Mutating a minibinder against succinyl-CoA--3-ketoacid-CoA transferase

The target is succinyl-CoA--3-ketoacid-CoA transferase.

Target sequence: MDVIVMGALQVNGRGDYAGWSNPARGLDLVGNIGGSMDLCAGAKKLFITMEHTTNDGQPKIVNELSYPATTKGKVNMIFTDLAVLEVTPQGLLLREVYPGLTPEDIQSVTEPKLIVSPDLTEIEL

Starting binder: SMNVLIALISNKRGGKKTTEATVAAMAKRILRYIKEEGDDDDDDDDAVDALIALLVSVFADVDNFDESSAKEVVKYVKEELDDDDN

Backbone model:
Amino acid sequence: MDVIVMGALQVNGRGDYAGWSNPARGLDLVGNIGGSMDLCAGAKKLFITMEHTTNDGQPKIVNELSYPATTKGKVNMIFTDLAVLEVTPQGLLLREVYPGLTPEDIQSVTEPKLIVSPDLTEIEL
Amino acid sequence: SMNVLIALISNKRGGKKTTEATVAAMAKRILRYIKEEGDDDDDDDDAVDALIALLVSVFADVDNFDESSAKEVVKYVKEELDDDDN
């Protein structure tokens, strides 16, 4: 398995993420896809899944992390309840949006400036 | 569309049915992108189970979910993923 999927507290536009404290929060799920908990030499991609906002509507995709980075520059894709984003050298590419939302809606709850994919699609529900 | 956004943010606490729909859609999307990375060997049931459990832990409102409800969500999502294989 070339992909690791993890939860996070925050991600920024450069592919840095701040995760939960693994032992204290129980986010250490047995059997990440491929059975790997590490970004070792065999793992090619890191996918982050998380809610797009906090409970009170504040962005979790941020310009600067509020917590120490767990890993820098390794996040490839971000999957939220509202959107699918790809981390690219040019910035965050918005690839999919929840049906009925516009890129402006997603931008309004995302701190970094989004690049809208020319092939933007709706999330298949 | 701003009204849709506000409704979605407010509906995070929609309970078991909302969580089932969100987790199923997310699991399908994540698995699709993983296959696009060329990592499509084996629908390893343990890996899929772990993905579903992760997604439940991320998207379930712990204040409104007990362990029994979380297990029901996991069961629903696994059945939904199996139906899509047909």

All structures and binding effects here come from computation, not from measurement.

Once D39F/L51E is introduced into the starting binder, our template, the predicted interaction with the target weakens sharply. In the template, loop residue D39 hydrogen-bonds to the backbone of target D2 despite their like charges, and L51 in helix 3 grazes target V5. The candidate has no reliable bound structure. A carboxylate beside a valine may be costly, but either mutation could be responsible.

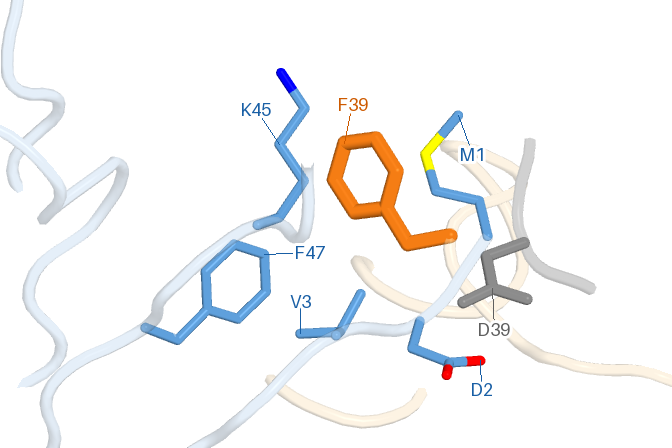
D39F near target M1, D2, V3, K45 and F47, with the old side chain gray, the new one orange and target residues blue. These views use one predicted model apiece and draw its polar contacts as dashes; only those that persist from model to model count as bonds in the text.

When you put L5V into the binder, predicted affinity falls. L5 in helix 1 rests against target L101, D105 and V109, and the shorter valine no longer reaches L101. Binder V4 also loses L101, and binder K12 loses its hydrogen bonds to target T53, so the leucine seems to help seat this whole segment.

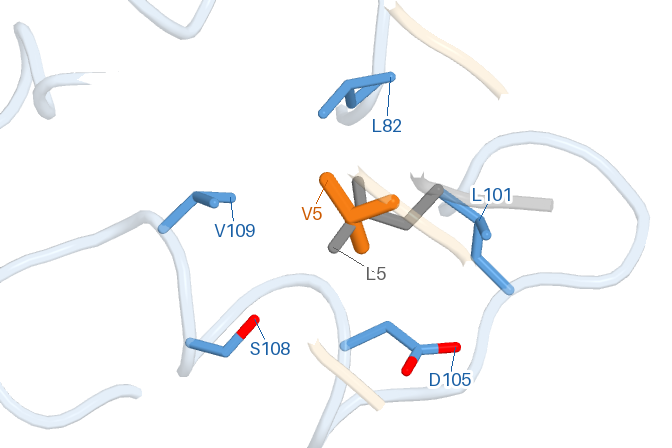
L5V with target L82, L101, D105, S108 and V109.

The model suggests that E37Q/L51D leaves affinity far lower than before. E37 in helix 2 lies against target V3 and forms a salt bridge with K45, which neutral glutamine cannot do. No dependable pose emerges. An acid at binder position 51 is again a suspect, though it has not been tested alone.

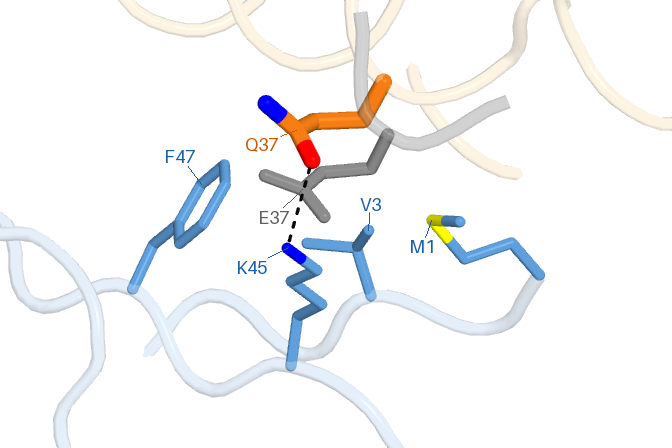
E37Q beside target M1, V3, K45 and F47.

Once A21I is introduced, the modelled interaction persists essentially unaltered. Neither side chain at this helix 2 position keeps steady contact with the target. Hydrogen bonds appear elsewhere, from binder D39 to the target M1 backbone and from the binder S57 backbone to target R25, without evident benefit. The template keeps alanine.

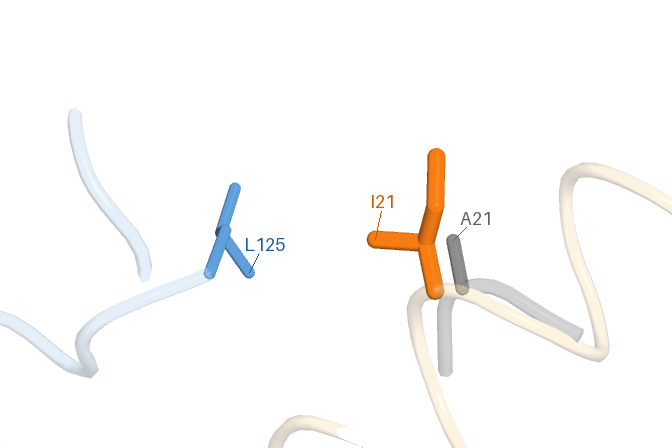
A21I with target L125.

When you put S57Y into the binder, computed affinity holds. S57 in helix 3 only brushes target L27, while tyrosine packs against it. The added contact brings no clear gain, so the mutation is not carried forward.

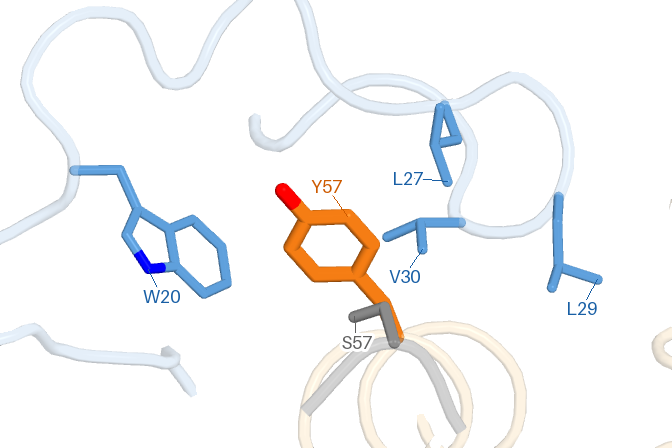
S57Y near target W20, L27, L29 and V30.

The model suggests that A53W/F59N leaves affinity much lower. In helix 3, A53 has no steady partner, whereas tryptophan reaches target V5, M6, G7 and V30. Asparagine, however, gives up the packing of F59 against target M50, E51 and D81. The binder shifts, separating its V4 from target L101 and breaking its K12 hydrogen bonds to target T53. The added bulk, the missing ring or both could be to blame.

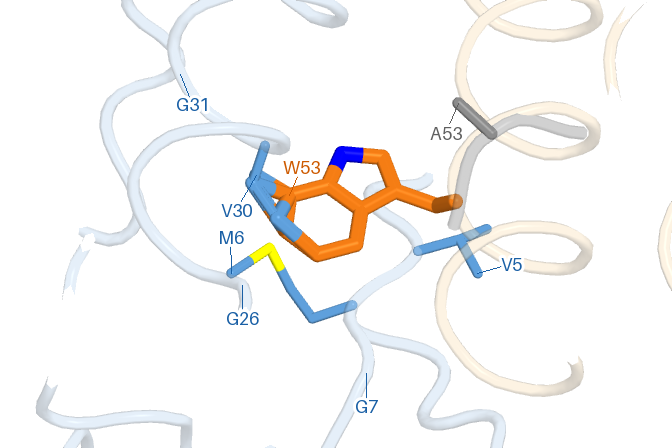
A53W near target V5, M6, G7 and V30, with the old binder laid onto the new pose.

Once R29F is introduced, the predicted interaction weakens greatly. R29 in helix 2 hydrogen-bonds to the backbone of target T80 and leans on I123. Phenylalanine has no side-chain donor and little flexibility, which may be why the binder can no longer be placed with confidence.

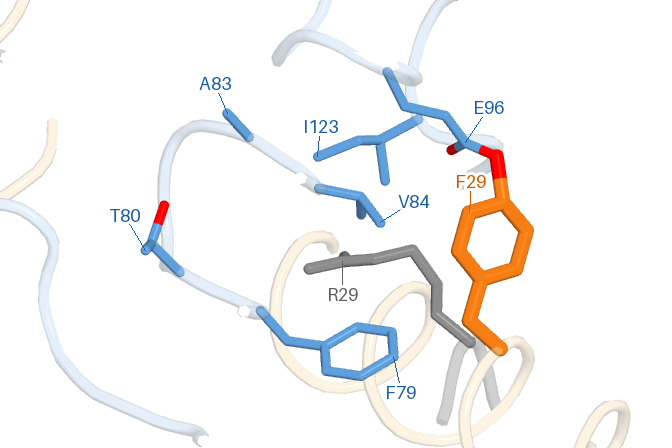
R29F among target F79, T80, V84, E96 and I123.

When you put F59P into the binder, expected affinity falls steeply, and the binding mode becomes uncertain. Proline removes the ring that covers target M50, E51 and D81, and it may also distort helix 3. This mutation shows that position 59 is sensitive on its own, but it cannot separate packing from backbone effects.

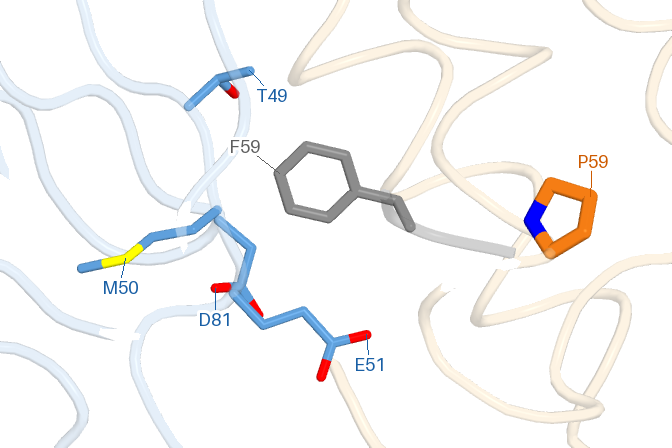
F59P near target T49, M50, E51 and D81, with the candidate laid onto the template's pose.

The model suggests that Y33W leaves affinity far below the template's. Y33 in helix 2 sits among target F47, M77, F79, V84, R95 and E96, hydrogen-bonding to E96. The larger indole may not fit there, although the candidate offers no trustworthy structure in which to check.

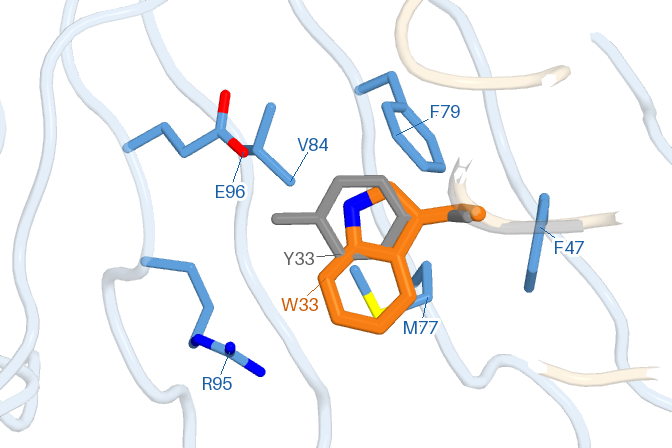
Y33W among target F47, M77, F79, V84, R95 and E96.

Once L8V/L55N is introduced, the computed interaction weakens drastically. L8 in helix 1 fits against target L82, Y98 and L101, and L55 in helix 3 against target T49. Shortening one and making the other polar probably sacrifices hydrophobic packing, but the pose is unresolved and their shares of the loss are unknown.

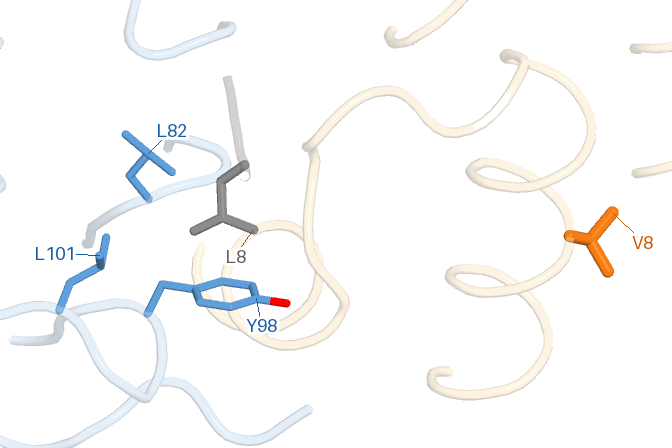
L8V near target L82, Y98 and L101, with the candidate superimposed on the template's pose.

When you put M26K/D39N into the binder, predicted affinity plunges. M26 in helix 2 packs against target F79 and T80, where a lysine charge could be expensive to bury. D39N should ease repulsion from target D2, yet the pair yields no convincing complex.

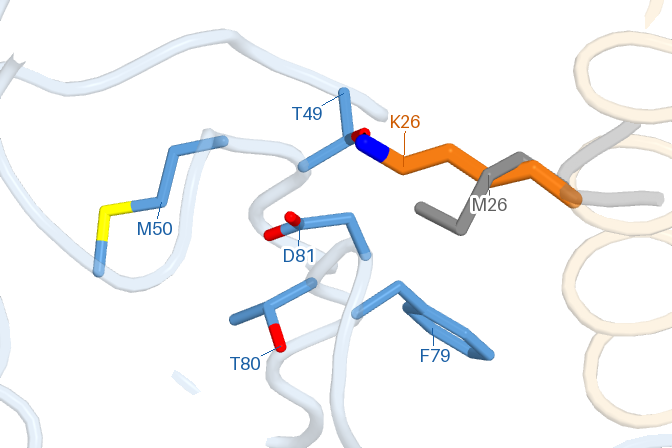
M26K with target T49, M50, F79, T80 and D81.

The model suggests that S1K/M26Y leaves affinity much lower than before. The pair replaces the N-terminal serine, which hydrogen-bonds to target D105, and puts a rigid ring where methionine meets target F79 and T80. Crowding at position 26 is plausible, but the placement is unreliable and S1K may contribute.

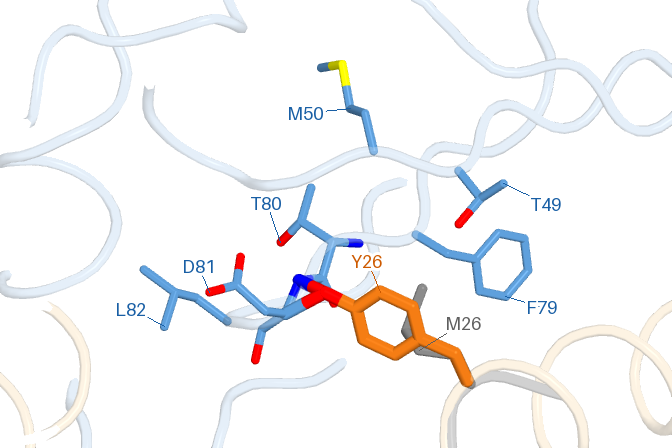
M26Y with target T49, M50, F79, T80, D81 and L82.

Once I34F is introduced, the modelled interaction weakens severely, with no well-defined pose. I34 in helix 2 nestles against target V3 and F47. Phenylalanine is also hydrophobic, so size or shape is the likelier problem.

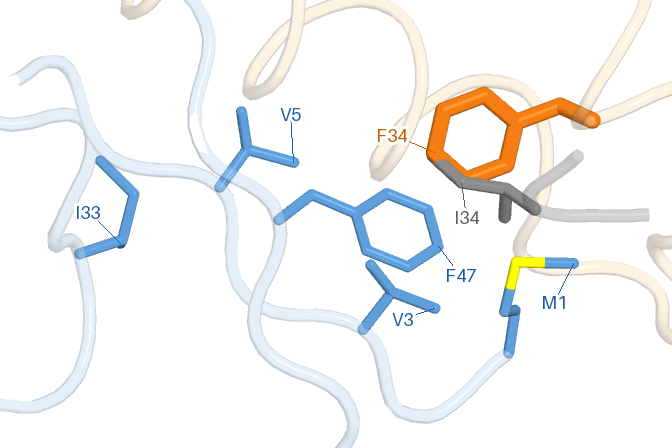
I34F near target M1, V3, V5, I33 and F47.

When you put K12E into the binder, computed affinity falls. K12, in the loop after helix 1, forms a salt bridge with target E51 and hydrogen bonds with T53 and T54. Glutamate keeps none of these, presumably because the site suits a positively charged donor. The binder moves, and its V4 and L8 lose some packing. New contacts from binder I9 to target L82 and binder R13 to target D81 do not make up the difference.

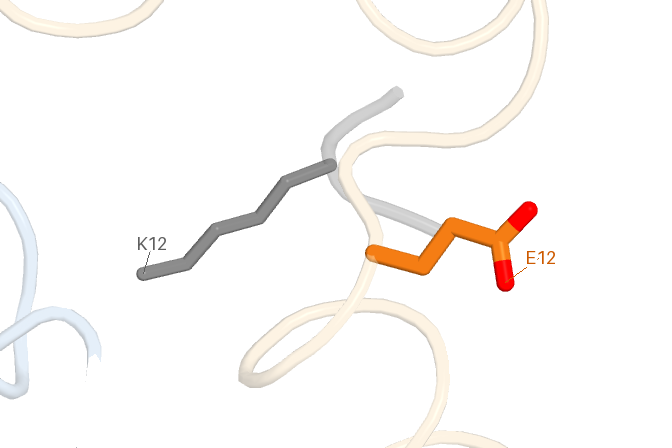
K12E, with the old binder laid onto the new pose and no target residue close enough to draw.

The model suggests that L8N/E36F leaves affinity lower. Asparagine abandons target L82, Y98 and L101 and merely skims D105. In helix 2, E36 hardly reaches target R95, and phenylalanine finds no steady partner. Binder L5 also loses target L101, and binder K12 its bonds to target T53. The contacts point toward L8N, though the pairing leaves that unproven.

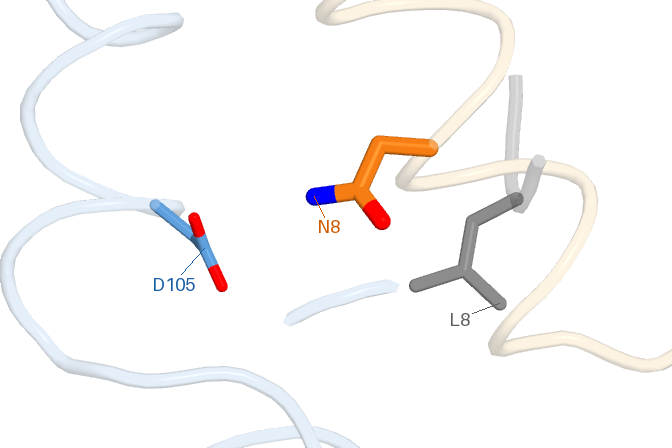
L8N near target D105, with the old binder superimposed on the new pose.

Once K12I/F59K is introduced, the predicted interaction weakens sharply. Both original residues touch target E51, so the pair removes a salt bridge and aromatic packing from the same area. Lysine at 59 could in principle pair with target E51 or D81, but no credible pose supports that.

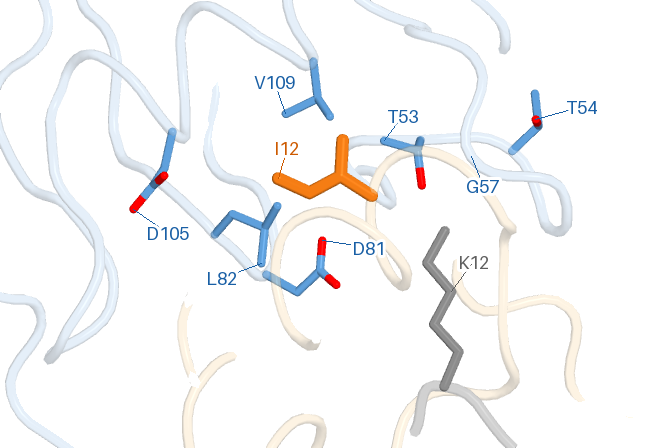
K12I near target T53, T54, D81 and L82, with the candidate laid onto the template's pose.

When you put L5I into the binder, expected affinity falls. Isoleucine still touches target L101, D105 and V109, so its own contacts do not explain the result. Binder S1, M2 and R13 gain contacts with target D105, S108 and T54 respectively, but binder K12 loses its bonds to target T53, as it does with L5V. Both replacements are beta-branched, which may alter how helix 1 sits. The template is still the starting binder.

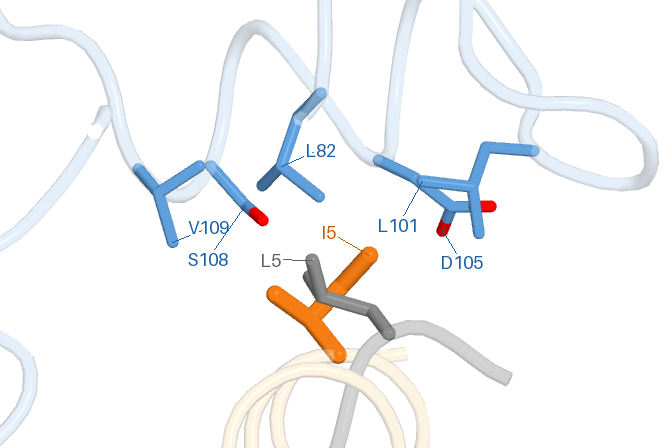
L5I with target L82, L101, D105, S108 and V109.

The model suggests that A25M/Y33Q leaves affinity higher than before, and this candidate becomes the template. In helix 2, A25 touches only target L125, while methionine also reaches D81, Y98 and I123. Glutamine at 33 keeps target F47, M77 and F79 but releases V84, R95 and E96. The pose shifts, bringing binder I34 and A47 onto target M37 and binder R29 near the like-charged target R95. Binder L5 loses target V109, and binder I34 loses target F47. The methionine's reach is a tempting explanation, but the slimmer glutamine may allow the shift, and neither is tested alone.

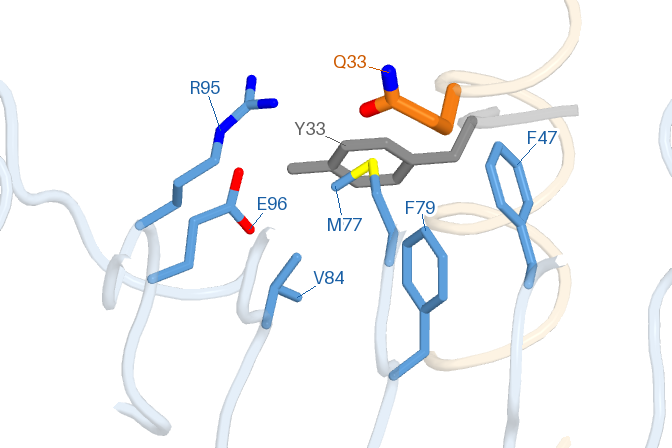
Y33Q among target F47, M77, F79, V84, R95 and E96.

Once M26L is introduced into this new template, the predicted interaction strengthens, and the mutation is kept. Leucine retains target T80 and lets go of F79, while binder K12 gains a hydrogen bond to the target T54 backbone. A compact, nonpolar side chain may settle better here, which would also fit the poor showing of the candidates carrying lysine or tyrosine.

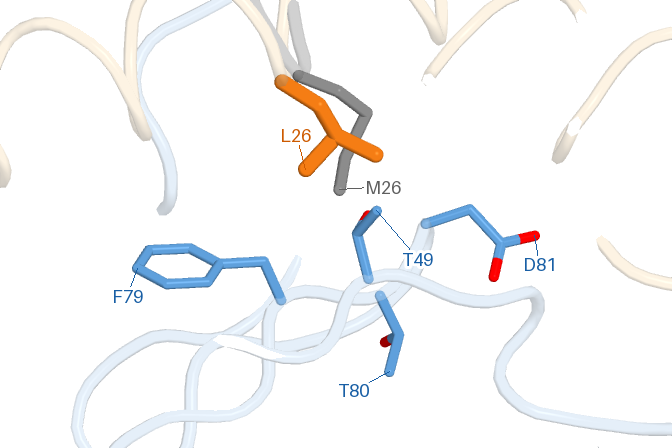
M26L with target T49, F79, T80 and D81.

The best design overall carries A25M/M26L/Y33Q and is predicted to bind far better than the starting binder.

Final sequence: SMNVLIALISNKRGGKKTTEATVAMLAKRILRQIKEEGDDDDDDDDAVDALIALLVSVFADVDNFDESSAKEVVKYVKEELDDDDN

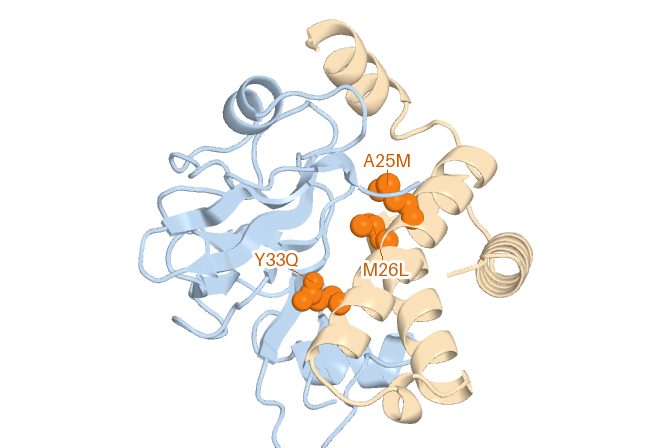
The whole final complex, with the target pale blue, the binder pale orange and side chains that differ from the start as orange spheres.

For this target, the predictions favor closely fitted hydrophobic side chains flanked by matched charges. In helix 1, that means V4, L5 and L8 against the target patch of L82, Y98, L101 and V109, followed by a lysine at 12 for target E51, T53 and T54. In helix 3, L54, L55, V58 and an aromatic F59 cover the region around target V5, T49 and M50.

In helix 2, they favor methionine at 25, reaching toward target Y98 and I123, in combination with glutamine at 33 over target F47, M77 and F79. Leucine suits position 26, and isoleucine suits 34. In the final model, binder R29 and R32 form salt bridges with target E96, and binder E37 with target K45.

The predictions argue against beta-branching at binder position 5, charge reversal at 12, phenylalanine at 29 or 34, tryptophan at 33 and proline at 59. Acids at 51, lysine or tyrosine at 26, and valine or asparagine at 8 also look unfavorable, though that evidence comes only from paired mutations.